# Side-chain edits in a minibinder against the exodeoxyribonuclease 7 small subunit

The starting design was a 77-residue minibinder that laid two helices against the small subunit of exodeoxyribonuclease 7 from Alphaproteobacteria. All structures and binding outcomes described here were computed, and none was measured.

Target sequence: MNKNKIDNNDINNLTFEEALEELEKITNDFETGESTLENAVNLYNRGVLLKKHCEQKLIEAKKKIDEVQLNNKDQENKKK

Starting design: PSEEEKQKLLDEVYAEADKKRKARRKRIKEKYKEILENSSSPSEMIDKFLELVSLIPDNPSENYLELMEGKEKVLSQ

Predicted structure:
């Protein structure tokens, strides 16, 4: 049960803000110097995946914005 | 150096590392809020968040090694 805590499958369910916050938290915990080597390796792997997830979310959002701008000739509601 | 002096130096190494971590965390949170409040378009906001994410270390080996080197210097005296 506790051995399954380092399961990275839950990252895909995180929002951008949630993933960014956890990435920052992992970075802080790692730098305290209290982690074992094994735990440090696990946190490193999770941090890499979290950073990639953040980037993917942002790229996907930009893609959607570009699609809307490409289709929008009428400048429907620039500011609302 | 005495055992007491070694421990005091070690405490200073940990305190300095903690200070750096807190300063970086504060700066990142302030930048995140600034991006949310001051971006002029959704596209600009996303570009700024991509830049912010790139500044967050996902490779702790350099910071970890630096901390370990400081601890080794203190303990080896």
């Amino acid at each position: 049960m506790n051995k399954n805590k380092i399961d990275n499958n839950d990252i895909n369910n995180l929002t951008f803000e949630e993933a960014l916050e956890e990435l920052e938290k992992i970075t802080n915990d790692f730098e305290t110097g209290e982690s074992t080597l094994e735990n440090a390796v696990n946190l490193y792997n999770r941090g890499v995946l979290l950073k990639k997830h953040c980037e993917q979310k942002l790229i996907e959002a930009k893609k959607k914005i570009d699609e809307v701008q490409l289709n929008n000739k009428d400048q429907e509601n620039k500011k609302k | 150096p005495s055992e007491e002096e070694k421990q005091k130096l070690l405490d200073e190494v940990y305190a300095e590392a903690d200070k750096k971590r807190k300063a970086r965390r504060k700066r990142i949170k302030e930048k995140y809020k600034e991006i949310l409040e001051n971006s002029s378009s959704p596209s600009e906001m996303i570009d700024k968040f991509l830049e912010l994410v790139s500044l967050i270390p996902d490779n702790p080996s350099e910071n970890y090694l630096e901390l370990m080197e400081g601890k080794e210097k203190v303990l080896s005296q």

The binder's first helix set Arg21 and Arg24 against the target's Glu31, Ile28 against its Glu24 and Tyr32 against its Leu20. On the second helix, Ile46, Phe49, Leu50, Val53 and Ile56 covered a largely nonpolar target surface that included Phe16, Leu23 and Leu58, while Asp47 formed a salt bridge with target Lys62. Further along, binder Pro60 rested on target Phe30 and Tyr44, and binder Asn63 hydrogen-bonded to target Glu31.

Each candidate was built from the best design available at that point, called the parent sequence, and compared with it.

## 1. Y32M/P60M

With Y32M/P60M, the binder was predicted to bind less tightly. Flexible methionines replaced the Tyr32 ring, which had covered target Leu20, and the Pro60 ring, which had met target Phe30 and Tyr44. The candidate could not be placed reliably, leaving the cause unclear, and the starting design was kept.

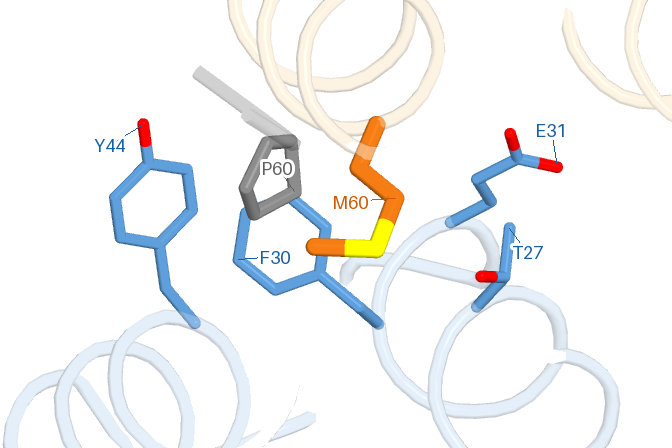
P60M beside target Phe30 and Tyr44, with the old side chain gray, the new one orange and target residues blue. Each close-up shows one of several predicted models, with close polar atoms joined by dashes; the description keeps to bonds found in a majority of the models.

## 2. I56Y/P60A

The binder carrying I56Y/P60A far outperformed the parent sequence in predicted binding. In the second helix, Tyr56 gave up isoleucine's contact with target Leu20, kept Leu23, reached Thr27 and hydrogen-bonded to Glu24. Ala60 lay against target Thr27 and Glu31 instead of Phe30 and Tyr44, and binder Arg24 gained a salt bridge to target Glu24.

Replacing proline frees a backbone amide and removes a rigid ring, which may have let the helix settle differently, although this candidate alone could not separate the edits. Both were carried forward.

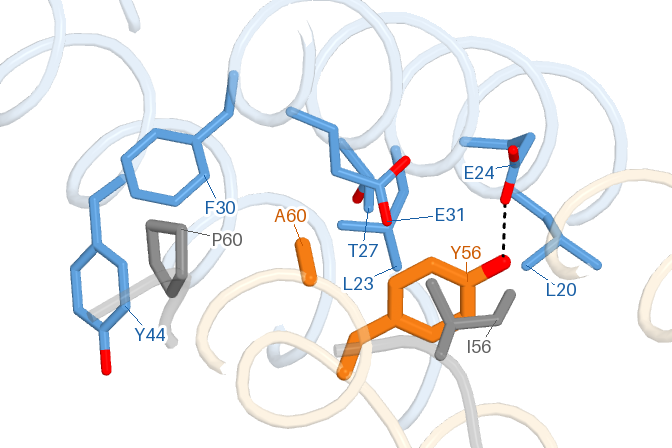
I56Y/P60A among target Leu23, Glu24, Thr27, Phe30, Glu31 and Tyr44.

## 3. I28L/F49M

Following I28L/F49M, predicted binding was reduced. Binder Leu28 only grazed target Glu24, as isoleucine had, and Met49 retained phenylalanine's contacts with target Phe16 and Leu58. Binder Arg24 lost touch with target Thr27, but the contacts offered little further explanation. Neither edit was kept.

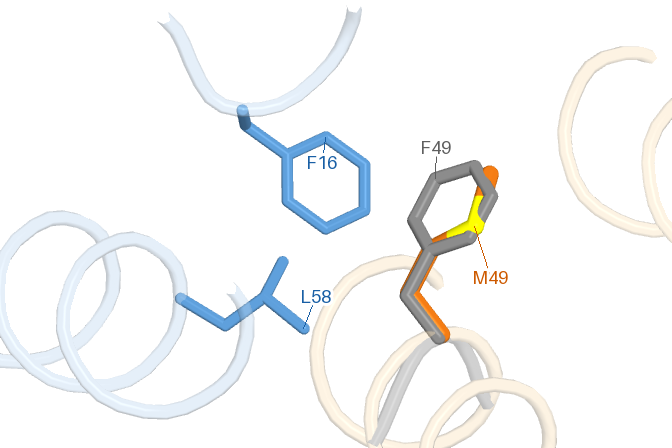
F49M beside target Phe16 and Leu58.

## 4. I46A/P57G

Had I46A/P57G been adopted, predicted binding would have fallen far below that of the parent sequence. Binder Ile46 had packed against target Leu58, Ala61 and Lys62, and binder Pro57 against target Tyr44. No dependable pose emerged. Both edits removed nonpolar surface, and glycine also loosens the backbone, so either could have been responsible.

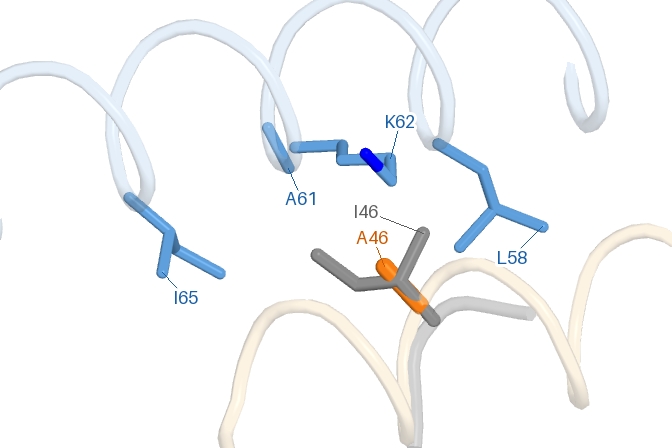
I46A near target Leu58, Ala61, Lys62 and Ile65.

## 5. R21Y/R25S

Binding was modelled for R21Y/R25S, which hurt it severely. On the first helix, Arg21 had hydrogen-bonded to target Asn28, and Arg25 had formed a salt bridge with target Glu24. The candidate's position was uncertain, but removing two positive charges opposite an acidic surface plausibly contributed. It was discarded.

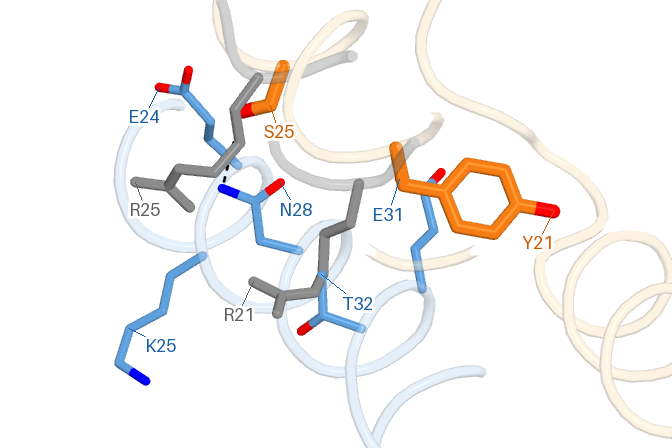
R21Y/R25S facing target Glu24, Asn28, Glu31 and Thr32.

## 6. Y56W/S61D

Y56W/S61D counted as a heavy loss in predicted binding and was dropped. Binder Tyr56 had fitted against target Leu23 and Thr27, while Ser61 had brushed target Phe30 and Tyr44. Tryptophan may have been too bulky, or aspartate's charge unwelcome beside aromatic rings; without a trustworthy pose, neither idea could be checked.

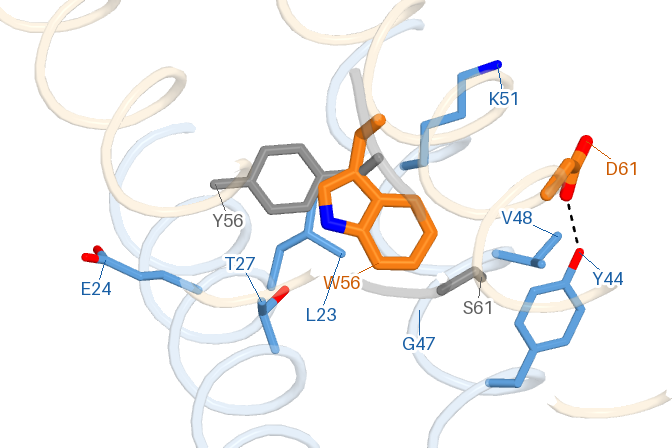
Y56W/S61D near target Leu23, Glu24, Thr27 and Tyr44.

## 7. Y56F/N59L

With Y56F/N59L, the binder was expected to bind much less tightly. Phe56 packed against target Leu20, Leu23, Glu24 and Thr27, but lacked tyrosine's hydrogen bond to Glu24 and the backbone bond to Lys51. Binder Leu59, like the asparagine before it, hardly reached target Glu31. The loss could not be assigned to either edit, and the parent sequence stood.

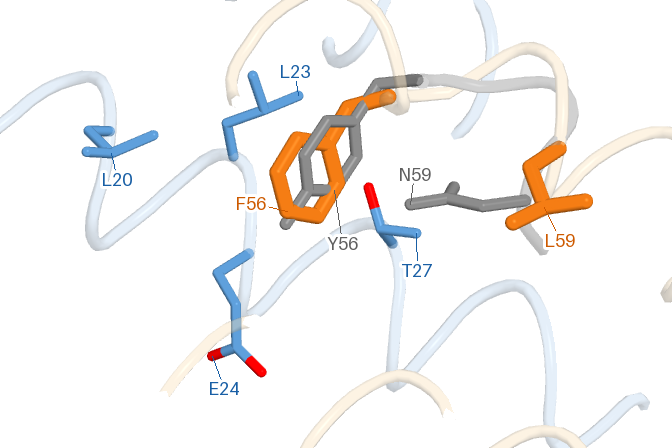
Y56F/N59L with target Leu20, Leu23, Glu24 and Thr27.

## 8. P57E/A60I

The binder carrying P57E/A60I fell far short of the parent sequence in predicted binding. Glu57 exchanged proline's contact with target Tyr44 for a salt bridge to Lys51, and Ile60 moved from target Thr27 and Glu31 to Ile26, Phe30 and Tyr44. The pose shifted, breaking binder Arg21's hydrogen bond to target Asn28 and binder Arg24's salt bridge to target Glu24. Added bulk at position 60 may have displaced the binder, though it was not tested alone. The candidate was set aside.

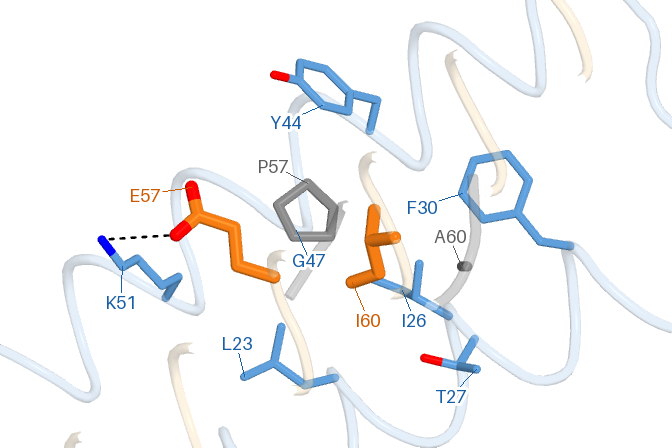
P57E/A60I among target Ile26, Thr27, Phe30, Tyr44 and Lys51.

## 9. Y56I

Following Y56I, predicted binding was enhanced. The restored isoleucine kept tyrosine's packing on target Leu23 and Thr27 without its hydrogen bonds to Glu24 and Lys51, which were evidently dispensable. Binder Ile28 now packed against target Glu24 and binder Pro57 against target Lys51, although binder Arg25 lost its salt bridge.

A compact aliphatic side chain seemed to suit this site better than a ring. The candidate became the parent sequence, and since it differed from the start only by P60A, it isolated that edit's benefit.

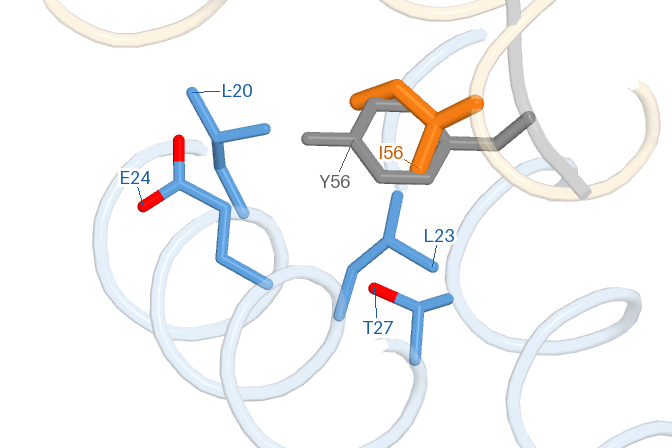
Y56I beside target Leu20, Leu23, Glu24 and Thr27.

## 10. R24Q/V53R

Had R24Q/V53R gone ahead, the parent sequence would have been by far the better predicted binder. Binder Arg24 had formed a salt bridge with target Glu31, which neutral glutamine cannot do. Binder Val53 had nestled against target Phe16, Lys51 and Cys54, a probably awkward place for a long, positive side chain. No credible pose was obtained to distinguish these explanations.

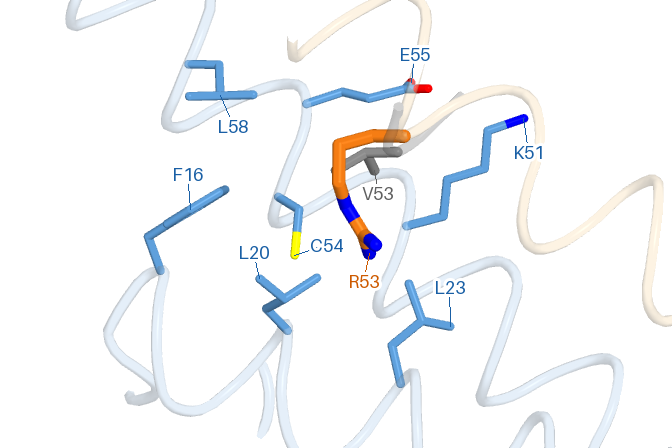
V53R near target Phe16, Lys51, Cys54 and Leu58.

## 11. N63S

Binding was computed for N63S, which weakened it greatly. Binder Ser63 still touched target Glu31 but lost asparagine's hydrogen bond, and binder Arg24 also stopped packing against that glutamate. Serine was probably too short to reach the carboxylate. This single edit pointed to Glu31 as an anchor, and Asn63 was retained.

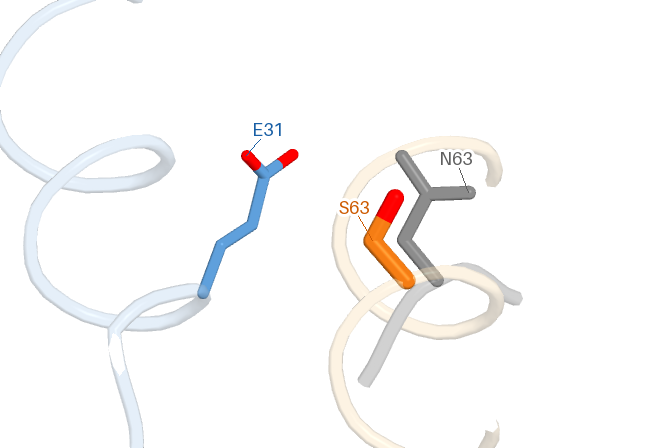
N63S opposite target Glu31.

## 12. R24Y/R25L

R24Y/R25L amounted to a major setback in predicted binding. Binder Tyr24 merely packed against target Thr27, losing arginine's hydrogen bond there and its salt bridge to Glu31. Binder Leu25 spread across target Glu24, Thr27 and Asn28 but could not hydrogen-bond to the last. New contacts, including a hydrogen bond from binder Tyr32 to target Glu17, apparently did not compensate, and both arginines stayed.

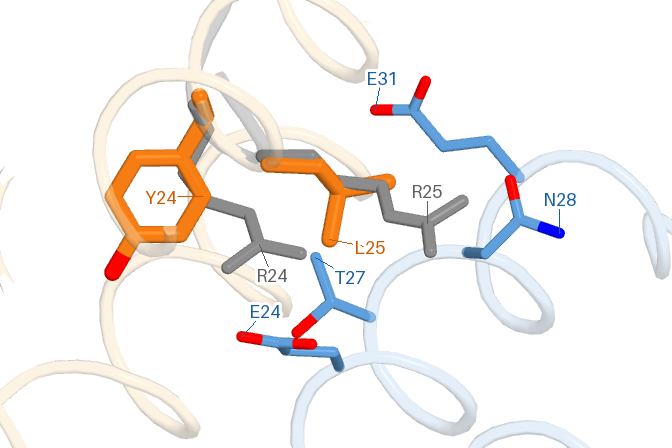
R24Y/R25L facing target Glu24, Thr27, Asn28 and Glu31.

## 13. R25Q/P57S

With R25Q/P57S, the binder was predicted to bind far less tightly. Gln25 preserved the hydrogen bond to target Asn28 but lost arginine's charge and packing. Ser57 only skimmed target Leu23 and Lys51, whereas proline had sat against Tyr44 and Lys51. Lost charge, lost nonpolar contact or both could have explained the result, and neither edit was retained.

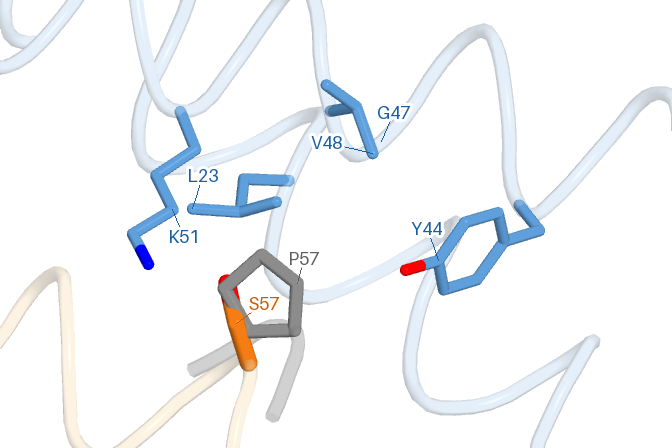
P57S near target Leu23, Tyr44 and Lys51.

## 14. R21K/D47I

The binder carrying R21K/D47I underperformed the parent sequence in predicted binding and was rejected. Lys21 kept the positive charge and touched target Glu31, but lost arginine's hydrogen bond to Asn28 and contact with Thr32. Binder Ile47 packed against target Lys62 where aspartate had formed a salt bridge. Each edit thus removed a polar interaction that may have mattered.

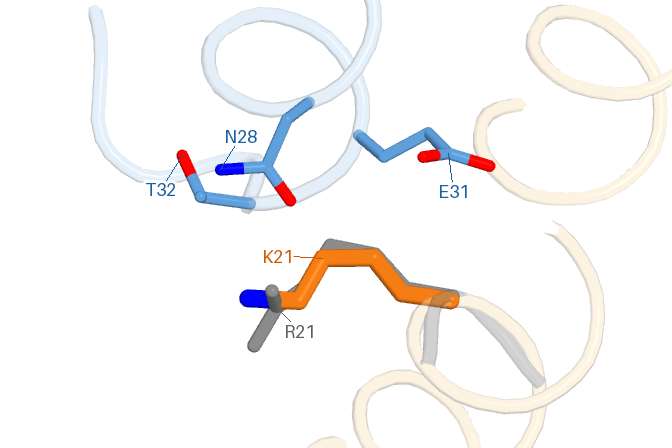
R21K beside target Asn28, Glu31 and Thr32.

## 15. E72A

Following E72A, predicted binding was essentially unaltered. Neither glutamate nor alanine at this position, late in the binder's second helix, made steady contact with the target, which probably explained the indifference. The parent sequence was kept.

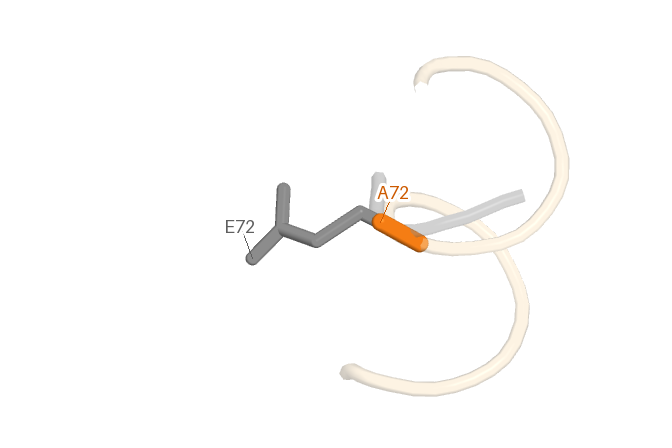
E72A, with no target residue close enough to be drawn.

## 16. S43L

Had S43L been adopted, the parent sequence would have been roughly matched in predicted binding. Binder Ser43 had lightly touched target Lys62, Ile65, Asp66 and Gln69. Leucine packed against Ile65, but binder Pro42 lost its contact with that residue, so one nonpolar contact seemed simply to replace another. Serine remained.

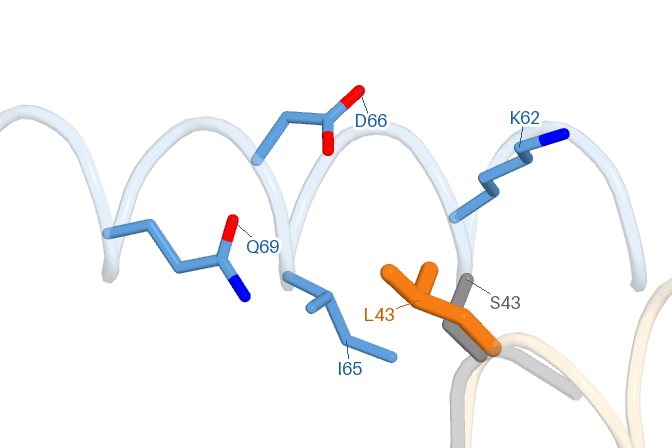
S43L near target Lys62, Ile65, Asp66 and Gln69.

## 17. F49V

Binding was modelled for F49V, which neither helped nor hurt appreciably. Valine reached target Phe16 and Leu58 as phenylalanine had, although binder Val53 lost contact with target Cys54. An aromatic ring therefore seemed unnecessary here, but the edit was not carried forward.

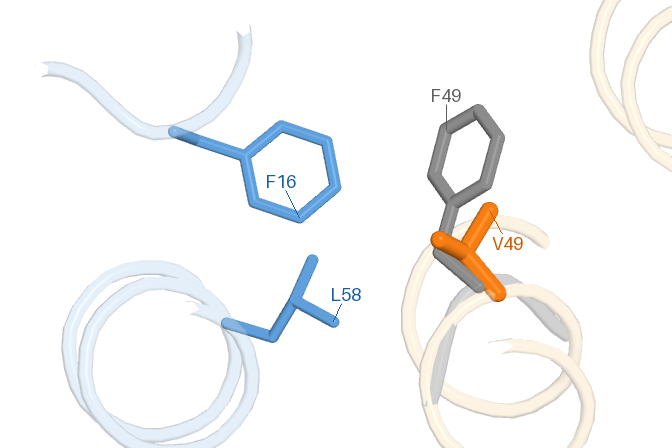
F49V beside target Phe16 and Leu58.

## 18. R24Y/P42Q

R24Y/P42Q counted as a large loss in predicted binding and was discarded. Binder Tyr24 held no steady contact with the target, forfeiting arginine's bonds to Thr27 and Glu31, while binder Gln42 packed against target Ile65 as proline had. Suspicion fell on position 24, since every candidate that replaced this arginine fared much worse, though always alongside a second edit.

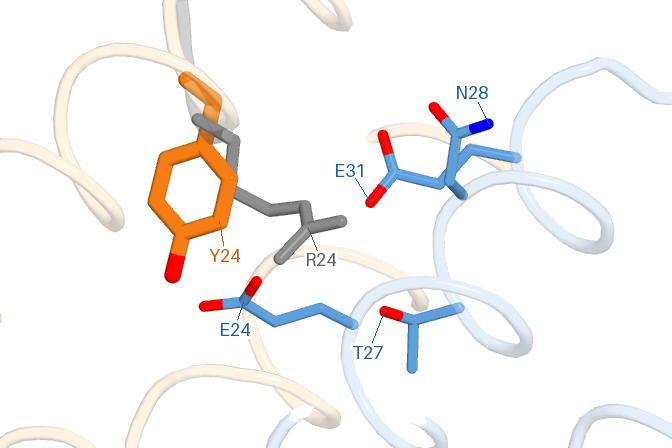
R24Y facing target Glu24, Thr27, Asn28 and Glu31.

## 19. P57I

With P57I, the binder was expected to bind about as tightly as before. Ile57 kept proline's contacts with target Tyr44 and Lys51 and added Leu23, Gly47 and Val48, while binder Ala60 lost touch with target Phe30. The site apparently accepted another nonpolar side chain without rewarding broader contact, and proline stayed.

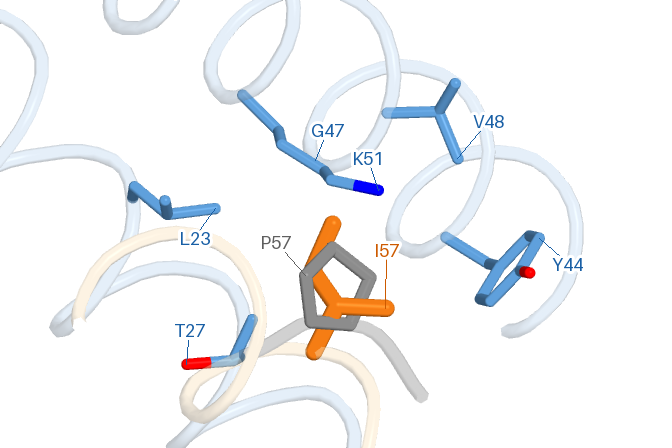
P57I among target Leu23, Tyr44, Gly47, Val48 and Lys51.

## The final design and the target's preferences

The best design was the ninth candidate, which differed from the start only by P60A. It was predicted to bind far better, with a confidently modelled interface.

Final design: PSEEEKQKLLDEVYAEADKKRKARRKRIKEKYKEILENSSSPSEMIDKFLELVSLIPDNASENYLELMEGKEKVLSQ

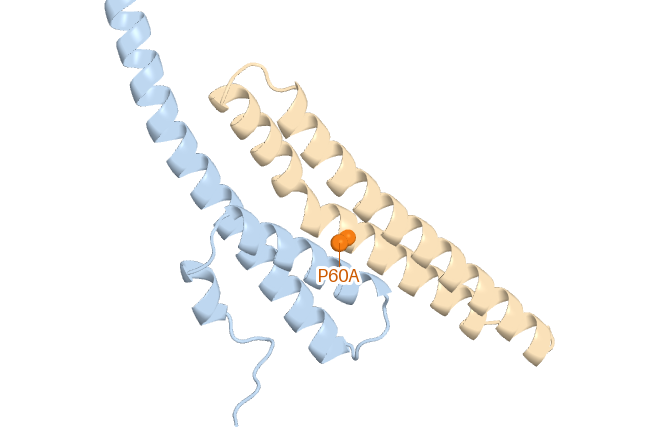
The final complex, with the target pale blue, the binder pale orange and the altered side chain, Ala60, as orange spheres.

The predictions favored a small residue at binder position 60, against target Thr27, Phe30 and Glu31. Alanine surpassed proline, and candidates containing methionine or isoleucine there fared poorly. Nearby, they favored Asn63 for its hydrogen bond to target Glu31 and, on evidence from paired edits, arginines at binder positions 21, 24 and 25, opposite the polar patch of Thr27, Asn28 and Glu31.

Along the second helix, the modelled interface rested on nonpolar side chains at binder positions 46, 49, 50, 53, 56 and 57, with Asp47 pairing with target Lys62. Isoleucine was preferred to tyrosine at 56, whereas 49 tolerated valine and 57 tolerated isoleucine. Edits at 43 and 72 made little difference.

The predictions argued against shortening Asn63 and, less directly, against removing the arginines, shrinking Ile46, charging position 53, or placing glycine or a polar residue at 57. Extra contacts were no guarantee of improvement: the favored binder kept its nonpolar face well fitted and its polar bonds around the target's Glu31 intact.